# Minibinder designs against an MPN domain-containing protein

The target was an MPN domain-containing protein from a Chloroflexota bacterium.

Target sequence: MCLLYYSMRDLKKEVFKAIYLNSRNQIIDTEDLFEGTLEGIPIRPREIVESVIKHNAAAVIFVHNHPSGDPTPSKSDTRFTRDLVFMGNIIEVKVLDHIIIGGNKYFSFADEGLIAKYEDNFLNLKIKGVFDSGAGHQRYLRKVSTLHTN

Starting minibinder: EGVTVEIVFDREELTFEITIGDEVFEVPLENFDIEQPDEDTVSFVFALDDGVLSLVLNIDPDAEEDGVVIFTDNDGNETTRTVSKAVRLRFR

This is the structural model for those sequences.
Amino acid sequence: MCLLYYSMRDLKKEVFKAIYLNSRNQIIDTEDLFEGTLEGIPIRPREIVESVIKHNAAAVIFVHNHPSGDPTPSKSDTRFTRDLVFMGNIIEVKVLDHIIIGGNKYFSFADEGLIAKYEDNFLNLKIKGVFDSGAGHQRYLRKVSTLHTN
Amino acid sequence: EGVTVEIVFDREELTFEITIGDEVFEVPLENFDIEQPDEDTVSFVFALDDGVLSLVLNIDPDAEEDGVVIFTDNDGNETTRTVSKAVRLRFR
Repeated sequence: MCLLYYSMRDLKKEVFKAIYLNSRNQIIDTEDLFEGTLEGIPIRPREIVESVIKHNAAAVIFVHNHPSGDPTPSKSDTRFTRDLVFMGNIIEVKVLDHIIIGGNKYFSFADEGLIAKYEDNFLNLKIKGVFDSGAGHQRYLRKVSTLHTN
Repeated sequence: EGVTVEIVFDREELTFEITIGDEVFEVPLENFDIEQPDEDTVSFVFALDDGVLSLVLNIDPDAEEDGVVIFTDNDGNETTRTVSKAVRLRFR
């Protein structure tokens, strides 16, 4: 994080990076996703999730910079982050944080409680893990399966 | 009054199996997307060979109804069904 912070702080363009992590929260790769604002992004959340799966990542952290020096997230930053959290829940990929670097400051969606808020928003979609007698409990079976299949 | 929806994602095959009532759809991950029609909703969009399936859900925790399933066939005909509160998500 420190090396990434200093490499991005002084960039003249917005650059978006992904940090891919395995199930033990070890960094397995980093990737430059695009340059420019989210309003003109050619990459959709689905394509990012495809890259997460391709890296065999269990989790992801996003980092980008604001050349203005103001790390306050835009509407596009917020929408993009929420969509990624939602898609991650659908395909079982954990979005741990989105960090915005601006000058000597940063904004963390996780530190501001926004990742947890988006997780709550997902739960409010009334999408539930449902167990039937033949399939077992969704949450407990996933936990046991993770222990056995890892 | 509403239909049940079950979504099963297969991480090895990178496919969804979507069950709506008695109908089952198999959709590759590359045909899946998310849209945000407005501040209080989200749309999960699945492109099929014979149309587009959209699951439009309400983010509002106080909403009495969860949302709708919209199927738009290749001729542009839409079928809309109310989602019951039993949208189910499973993983393989």

All structures and effects on binding were computed predictions, not measurements.

## Phe9Gln

The binder's Phe9, on strand 1, rested against the target's Ile53 and Ile91. With glutamine there, predicted affinity fell far below that of the parent sequence, the best design so far. No reliable binding pose emerged, probably because a polar amide suited the greasy isoleucines poorly.

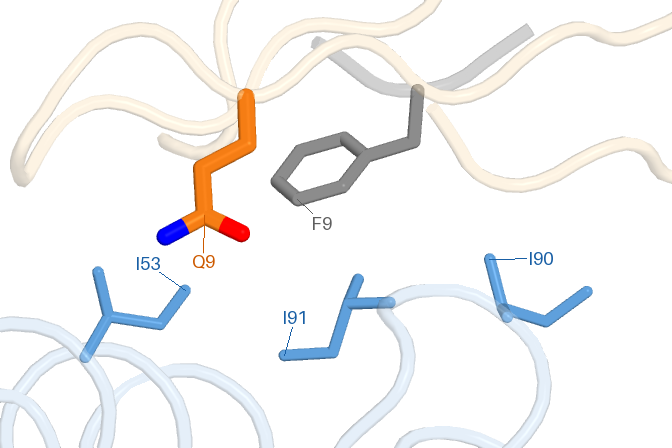
Phe9Gln overlaid on the parent pose, with the old side chain gray, the new one orange, and target Ile53, Ile90 and Ile91 blue. Throughout, dashed lines are the polar contacts of just the one model drawn; some don't hold up in repeat predictions, and the text doesn't count them.

## Val42Arg

Val42, on binder strand 5, touched the target's Phe86 and Leu125. With arginine, the binder was expected to bind far less avidly, and the change was dropped. The complex could not be modelled with confidence; a long, charged side chain presumably did not fit this hydrophobic spot.

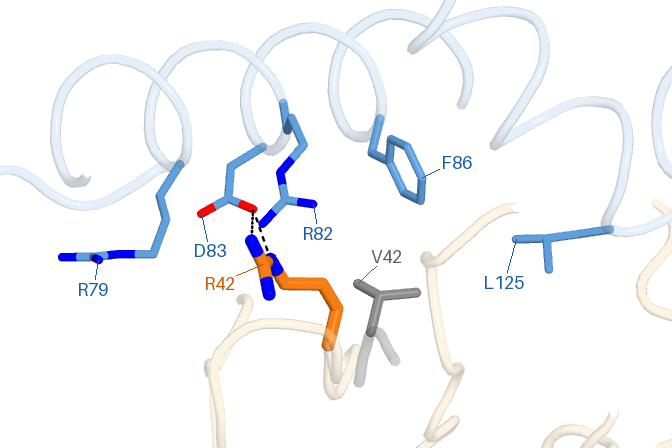
Val42Arg with target Arg82, Phe86 and Leu125.

## Phe32Ile

Phe32, on binder strand 4, lay against the target's Met87 and Ile90. With isoleucine, modelled affinity fell, so the parent sequence stayed. Ile32 only grazed target Arg46 and Met87, the binder shifted, and its Phe44 left target Leu125. Hydrophobicity apparently was not enough without the ring's reach.

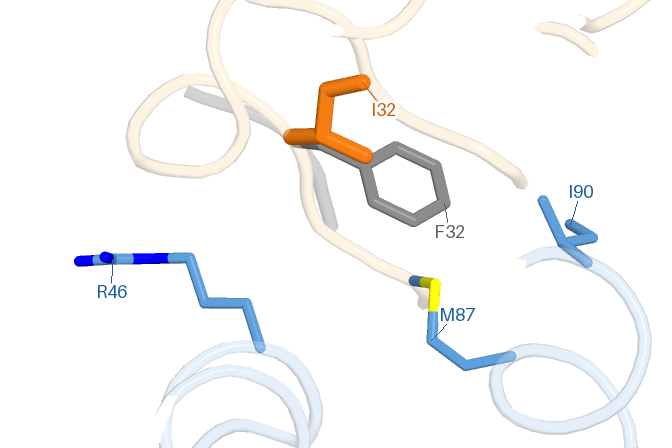
Phe32Ile with target Arg46, Met87 and Ile90.

## Gln36Leu

The binder's loop residue Gln36 touched the target's Arg79 and Arg82, hydrogen-bonding to Arg79 through its backbone and also to Arg82. Leucine was predicted to decrease affinity and was not kept. Leu36 met target Arg82 and Asp83 without those bonds, and in the shifted pose binder Val42 and Phe44 lost target Leu125. This charged patch seemed to prefer a polar partner.

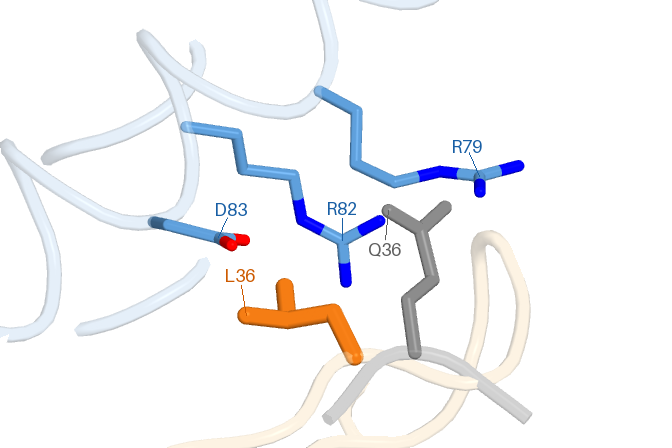
Gln36Leu with target Arg79, Arg82 and Asp83.

## Arg11Ile + Asp66Gln

In the binder's loops, Arg11 hydrogen-bonded to the backbone of target Ala57 and Ile91, and Asp66 formed a salt bridge with target Lys126. The variant was expected to bind less avidly and was set aside. Ile11 touched target Ile53, Gln66 found no lasting partner, and the pose moved. Either lost polar link could have been responsible.

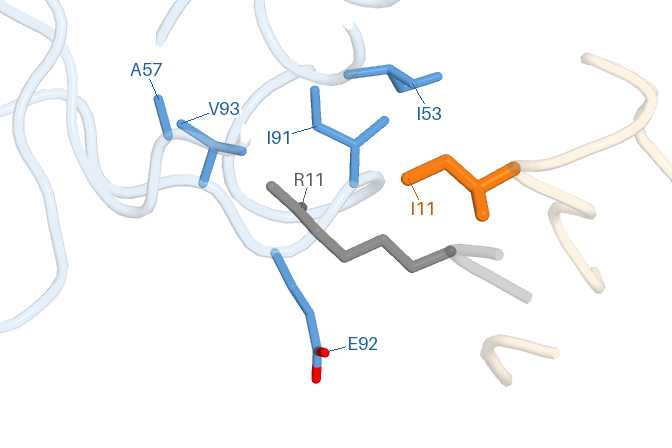
Arg11Ile with target Ile53, Ala57 and Ile91.

## Arg88Phe

Arg88, on binder strand 9, only brushed the target's Lys128. With phenylalanine, computed affinity stayed about where it was, and the parent sequence was retained. The pose shifted, but Phe88 merely skimmed target Lys128 and Val130, suggesting that this side chain contributed little.

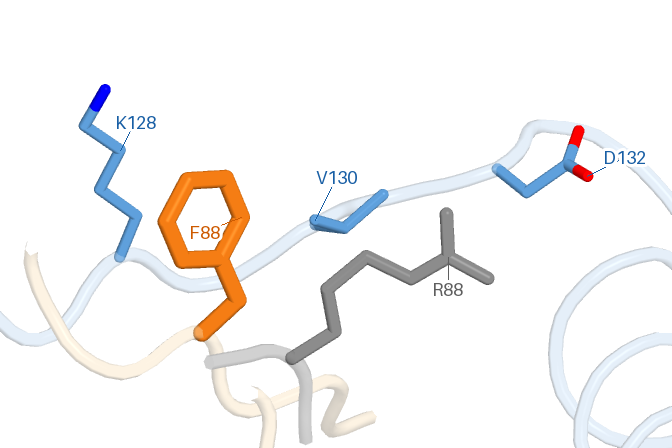
Arg88Phe with target Lys128, Val130 and Asp132.

## Leu29Phe

The binder's loop residue Leu29 touched the target's Glu50. Phenylalanine was predicted to increase affinity, and this design became the parent sequence. Phe29 kept that contact and also reached target Arg46, Val49, Ile53 and Ile91. The larger ring probably covered hydrophobic surface that leucine had left open.

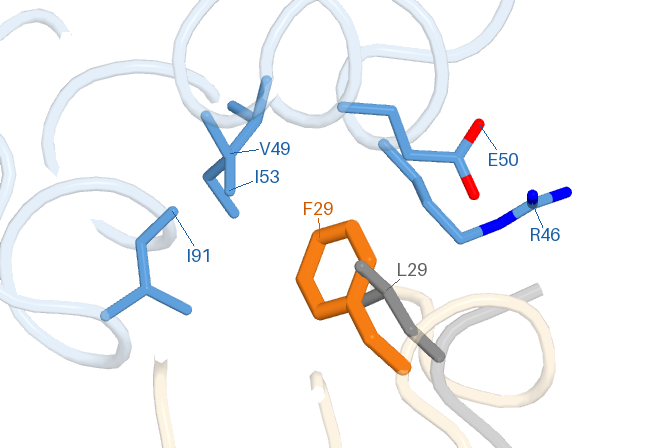
Leu29Phe with target Arg46, Val49, Glu50, Ile53 and Ile91.

## Phe9Tyr + Leu89Val

Binder Phe9 now touched target Ile91. Leu89, on binder strand 9, lay against target Ile90 and Ile127 and made backbone hydrogen bonds with Lys128 and Val130. With both changes, the binder was expected to bind far less avidly, and neither was kept. In the altered pose Tyr9 still met Ile91, but Val89 retained only Ile127. Disrupted strand pairing was a plausible cause, although the tyrosine hydroxyl could also have hurt.

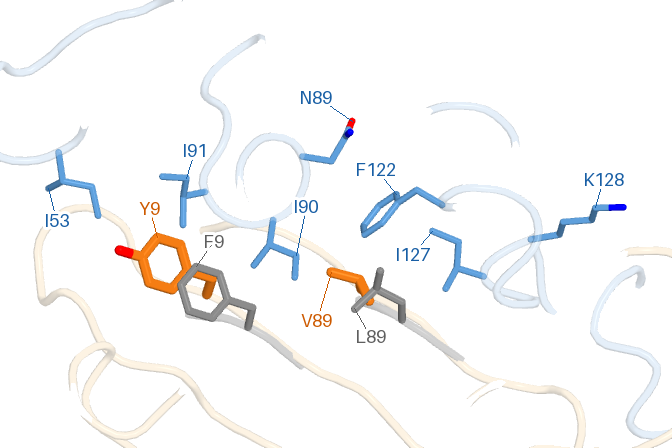
Phe9Tyr + Leu89Val with target Ile53, Ile90, Ile91, Ile127 and Lys128.

## Phe91Trp

Phe91, on binder strand 9, sat against the target's Ile90, Ile91 and Glu92. With tryptophan, modelled affinity rose, and the change was carried forward. Trp91 touched target Ile91, Glu92 and Gly129 and hydrogen-bonded to the backbone of Ile90. The indole likely helped by pairing a broad aromatic face with an NH donor, which phenylalanine lacks.

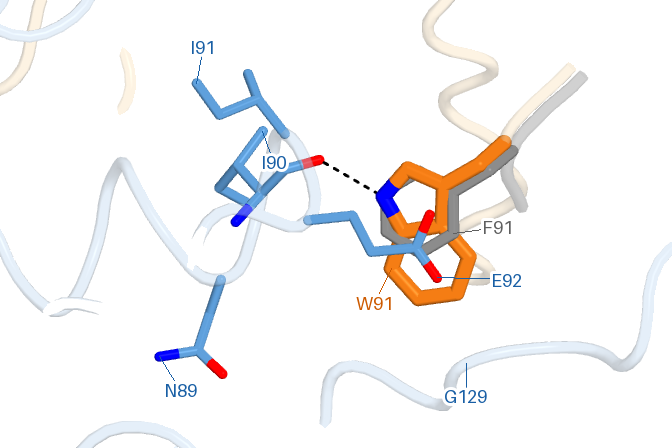
Phe91Trp with target Ile90, Ile91, Glu92 and Gly129.

## Ile34Val + Gln36Glu

Ile34, on binder strand 4, contacted the target's Pro45, Asp83, Phe86 and Met87, while binder Gln36 touched target Arg79 and hydrogen-bonded to Arg82. Together the changes were predicted to increase affinity, and both entered the parent sequence. Val34 kept all but Pro45, and Glu36 formed a salt bridge with Arg82, despite lying near the like-charged Asp83. The bridge fitted the polar preference suggested by Gln36Leu, but neither change was tested alone.

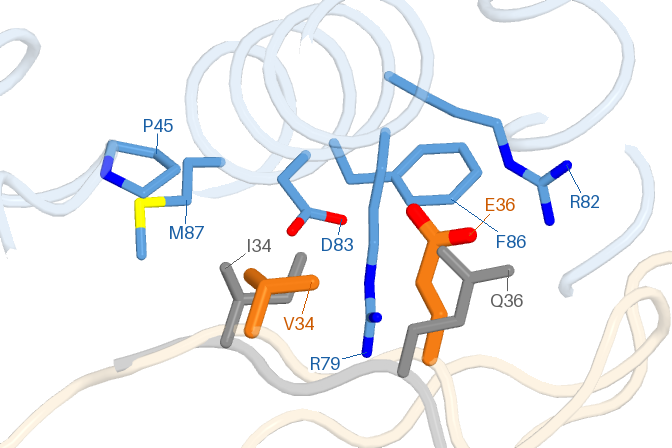
Ile34Val + Gln36Glu with target Arg82, Asp83, Phe86 and Met87.

## Ile59Glu

The binder's loop residue Ile59 leaned on the target's Asn121 and Leu125, and its backbone hydrogen-bonded to Asn124. With glutamate, the binder was expected to bind much less avidly, so isoleucine stayed. Glu59 gained a salt bridge with target Arg82 and touched Phe86 and Leu125, but lost both asparagines. Placing a charge against hydrophobic residues probably cost more than the bridge returned.

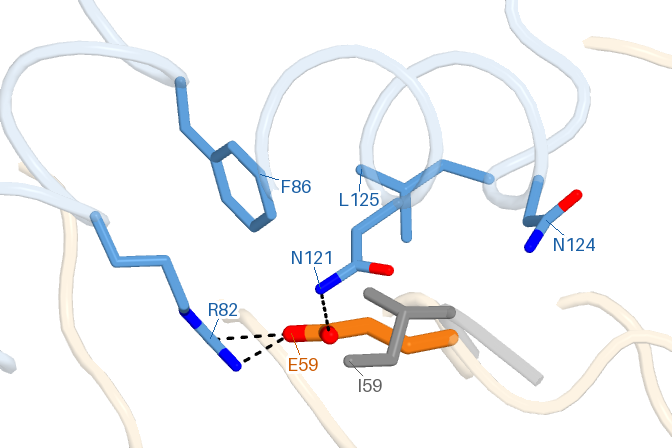
Ile59Glu with target Arg82, Phe86, Asn121, Asn124 and Leu125.

## Arg11Gly

Binder Arg11 now lay against target Ile53 and hydrogen-bonded to the backbone of Ala57. With glycine, computed affinity fell steeply, and the change was discarded. No dependable pose was found. Glycine, like isoleucine earlier, could not offer arginine's side-chain hydrogen bond, and it may also have loosened the loop.

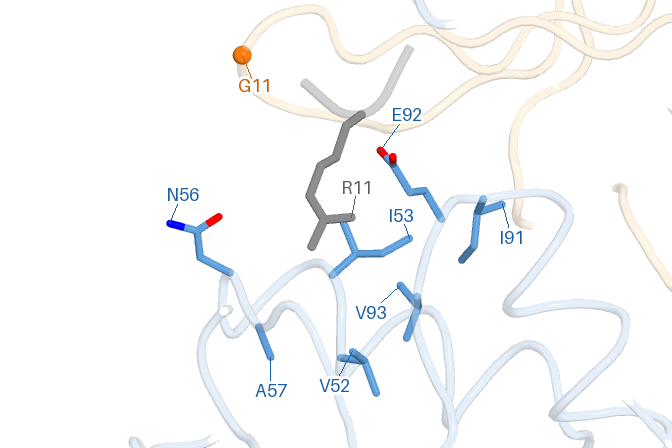
Arg11Gly overlaid on the parent pose, with target Ile53, Ala57 and Ile91.

## Phe44His

Phe44, on binder strand 5, nestled among the target's Phe86, Ile90, Leu125 and Ile127. Histidine was predicted to decrease affinity greatly and was not adopted. The binder could not be placed with any certainty. Although aromatic, histidine was probably too small and polar for these hydrophobic surroundings.

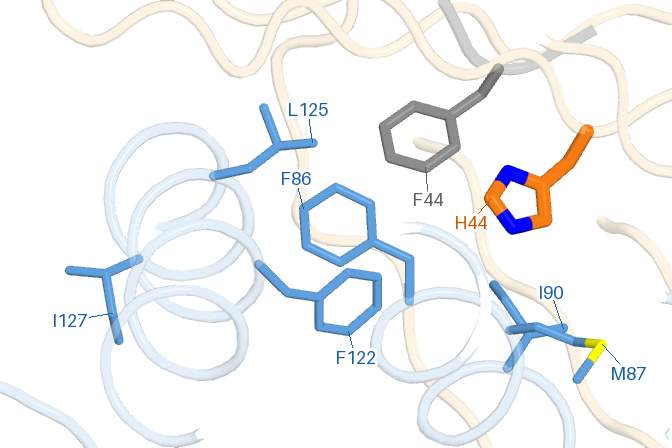
Phe44His with target Phe86, Ile90, Leu125 and Ile127.

## Ala63Gln

The binder's loop residue Ala63 made only glancing contact with the target's Lys126. With glutamine, the binder was expected to bind much as before, and the parent sequence stood. Gln63 came no closer to a real interaction, consistent with a position at the fringe of the interface.

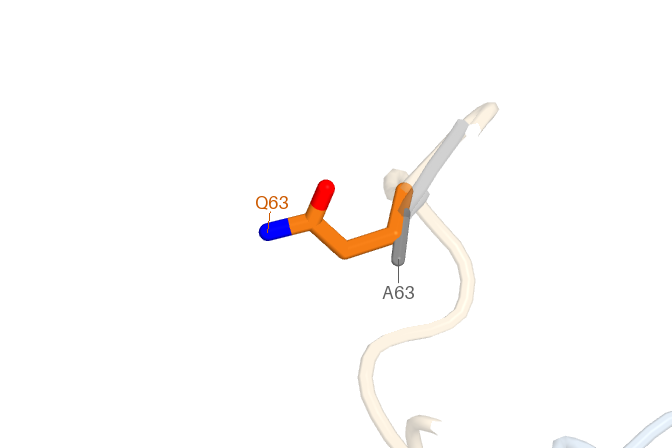
Ala63Gln, with no target residue near enough to be drawn.

## Val87Leu

Val87, on binder strand 9, touched target Ile127 and made backbone hydrogen bonds with Lys126 and Lys128. With leucine, modelled affinity fell sharply, so valine stayed. Leu87 lost those bonds and only grazed target Leu125 and Lys126; as the pose moved, binder Phe44 also left target Ile127. The compact, beta-branched valine probably suited this strand pairing better than the longer leucine.

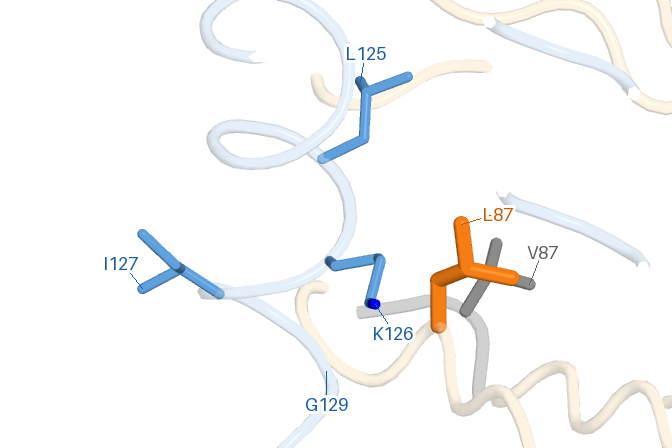
Val87Leu with target Leu125, Lys126 and Ile127.

## The resulting binder

The best design carried Leu29Phe + Ile34Val + Gln36Glu + Phe91Trp. It had a confidently modelled interface and was predicted to bind far better than the starting minibinder.

Final sequence: EGVTVEIVFDREELTFEITIGDEVFEVPFENFDVEEPDEDTVSFVFALDDGVLSLVLNIDPDAEEDGVVIFTDNDGNETTRTVSKAVRLRWR

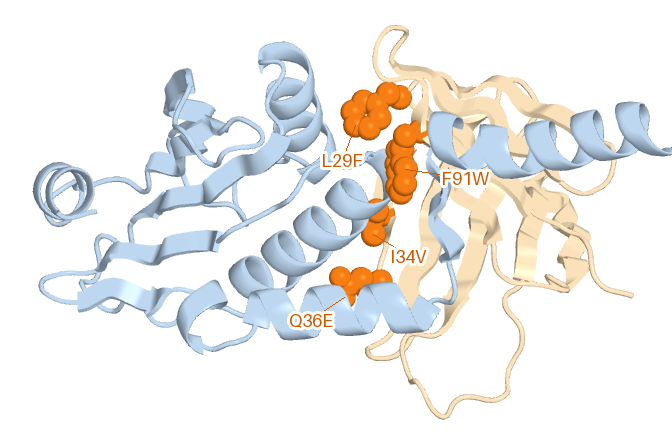
The final complex, with the target pale blue, the binder pale orange and the changed side chains as orange spheres.

## What the predictions favored

The predictions favored hydrophobic cover for the target's helices. Binder Phe9 and Phe29 served the patch around target Ile53 and Ile91, while binder Phe32, Val34, Val42, Phe44 and Ile59 covered target Phe86, Met87, Ile90 and Leu125. Larger aromatics paid off at binder positions 29 and 91, where tryptophan also supplied a hydrogen bond.

Binder strand 9 paired with the target backbone from Lys126 to Val130, and did best with Val87 and Leu89, though position 89 was never changed alone. Among polar contacts, the predictions favored binder Arg11 reaching the backbone of target Ala57, and Glu36, introduced alongside Val34, facing target Arg82. Binder positions 63 and 88 tolerated the changes tried without benefit.

The changes to avoid were polar or charged side chains at binder positions 9, 42, 44 and 59, even when they gained a salt bridge, along with loss of the Phe32 ring or the Arg11 side chain, leucine at position 36, and anything that disturbed the strand pairing.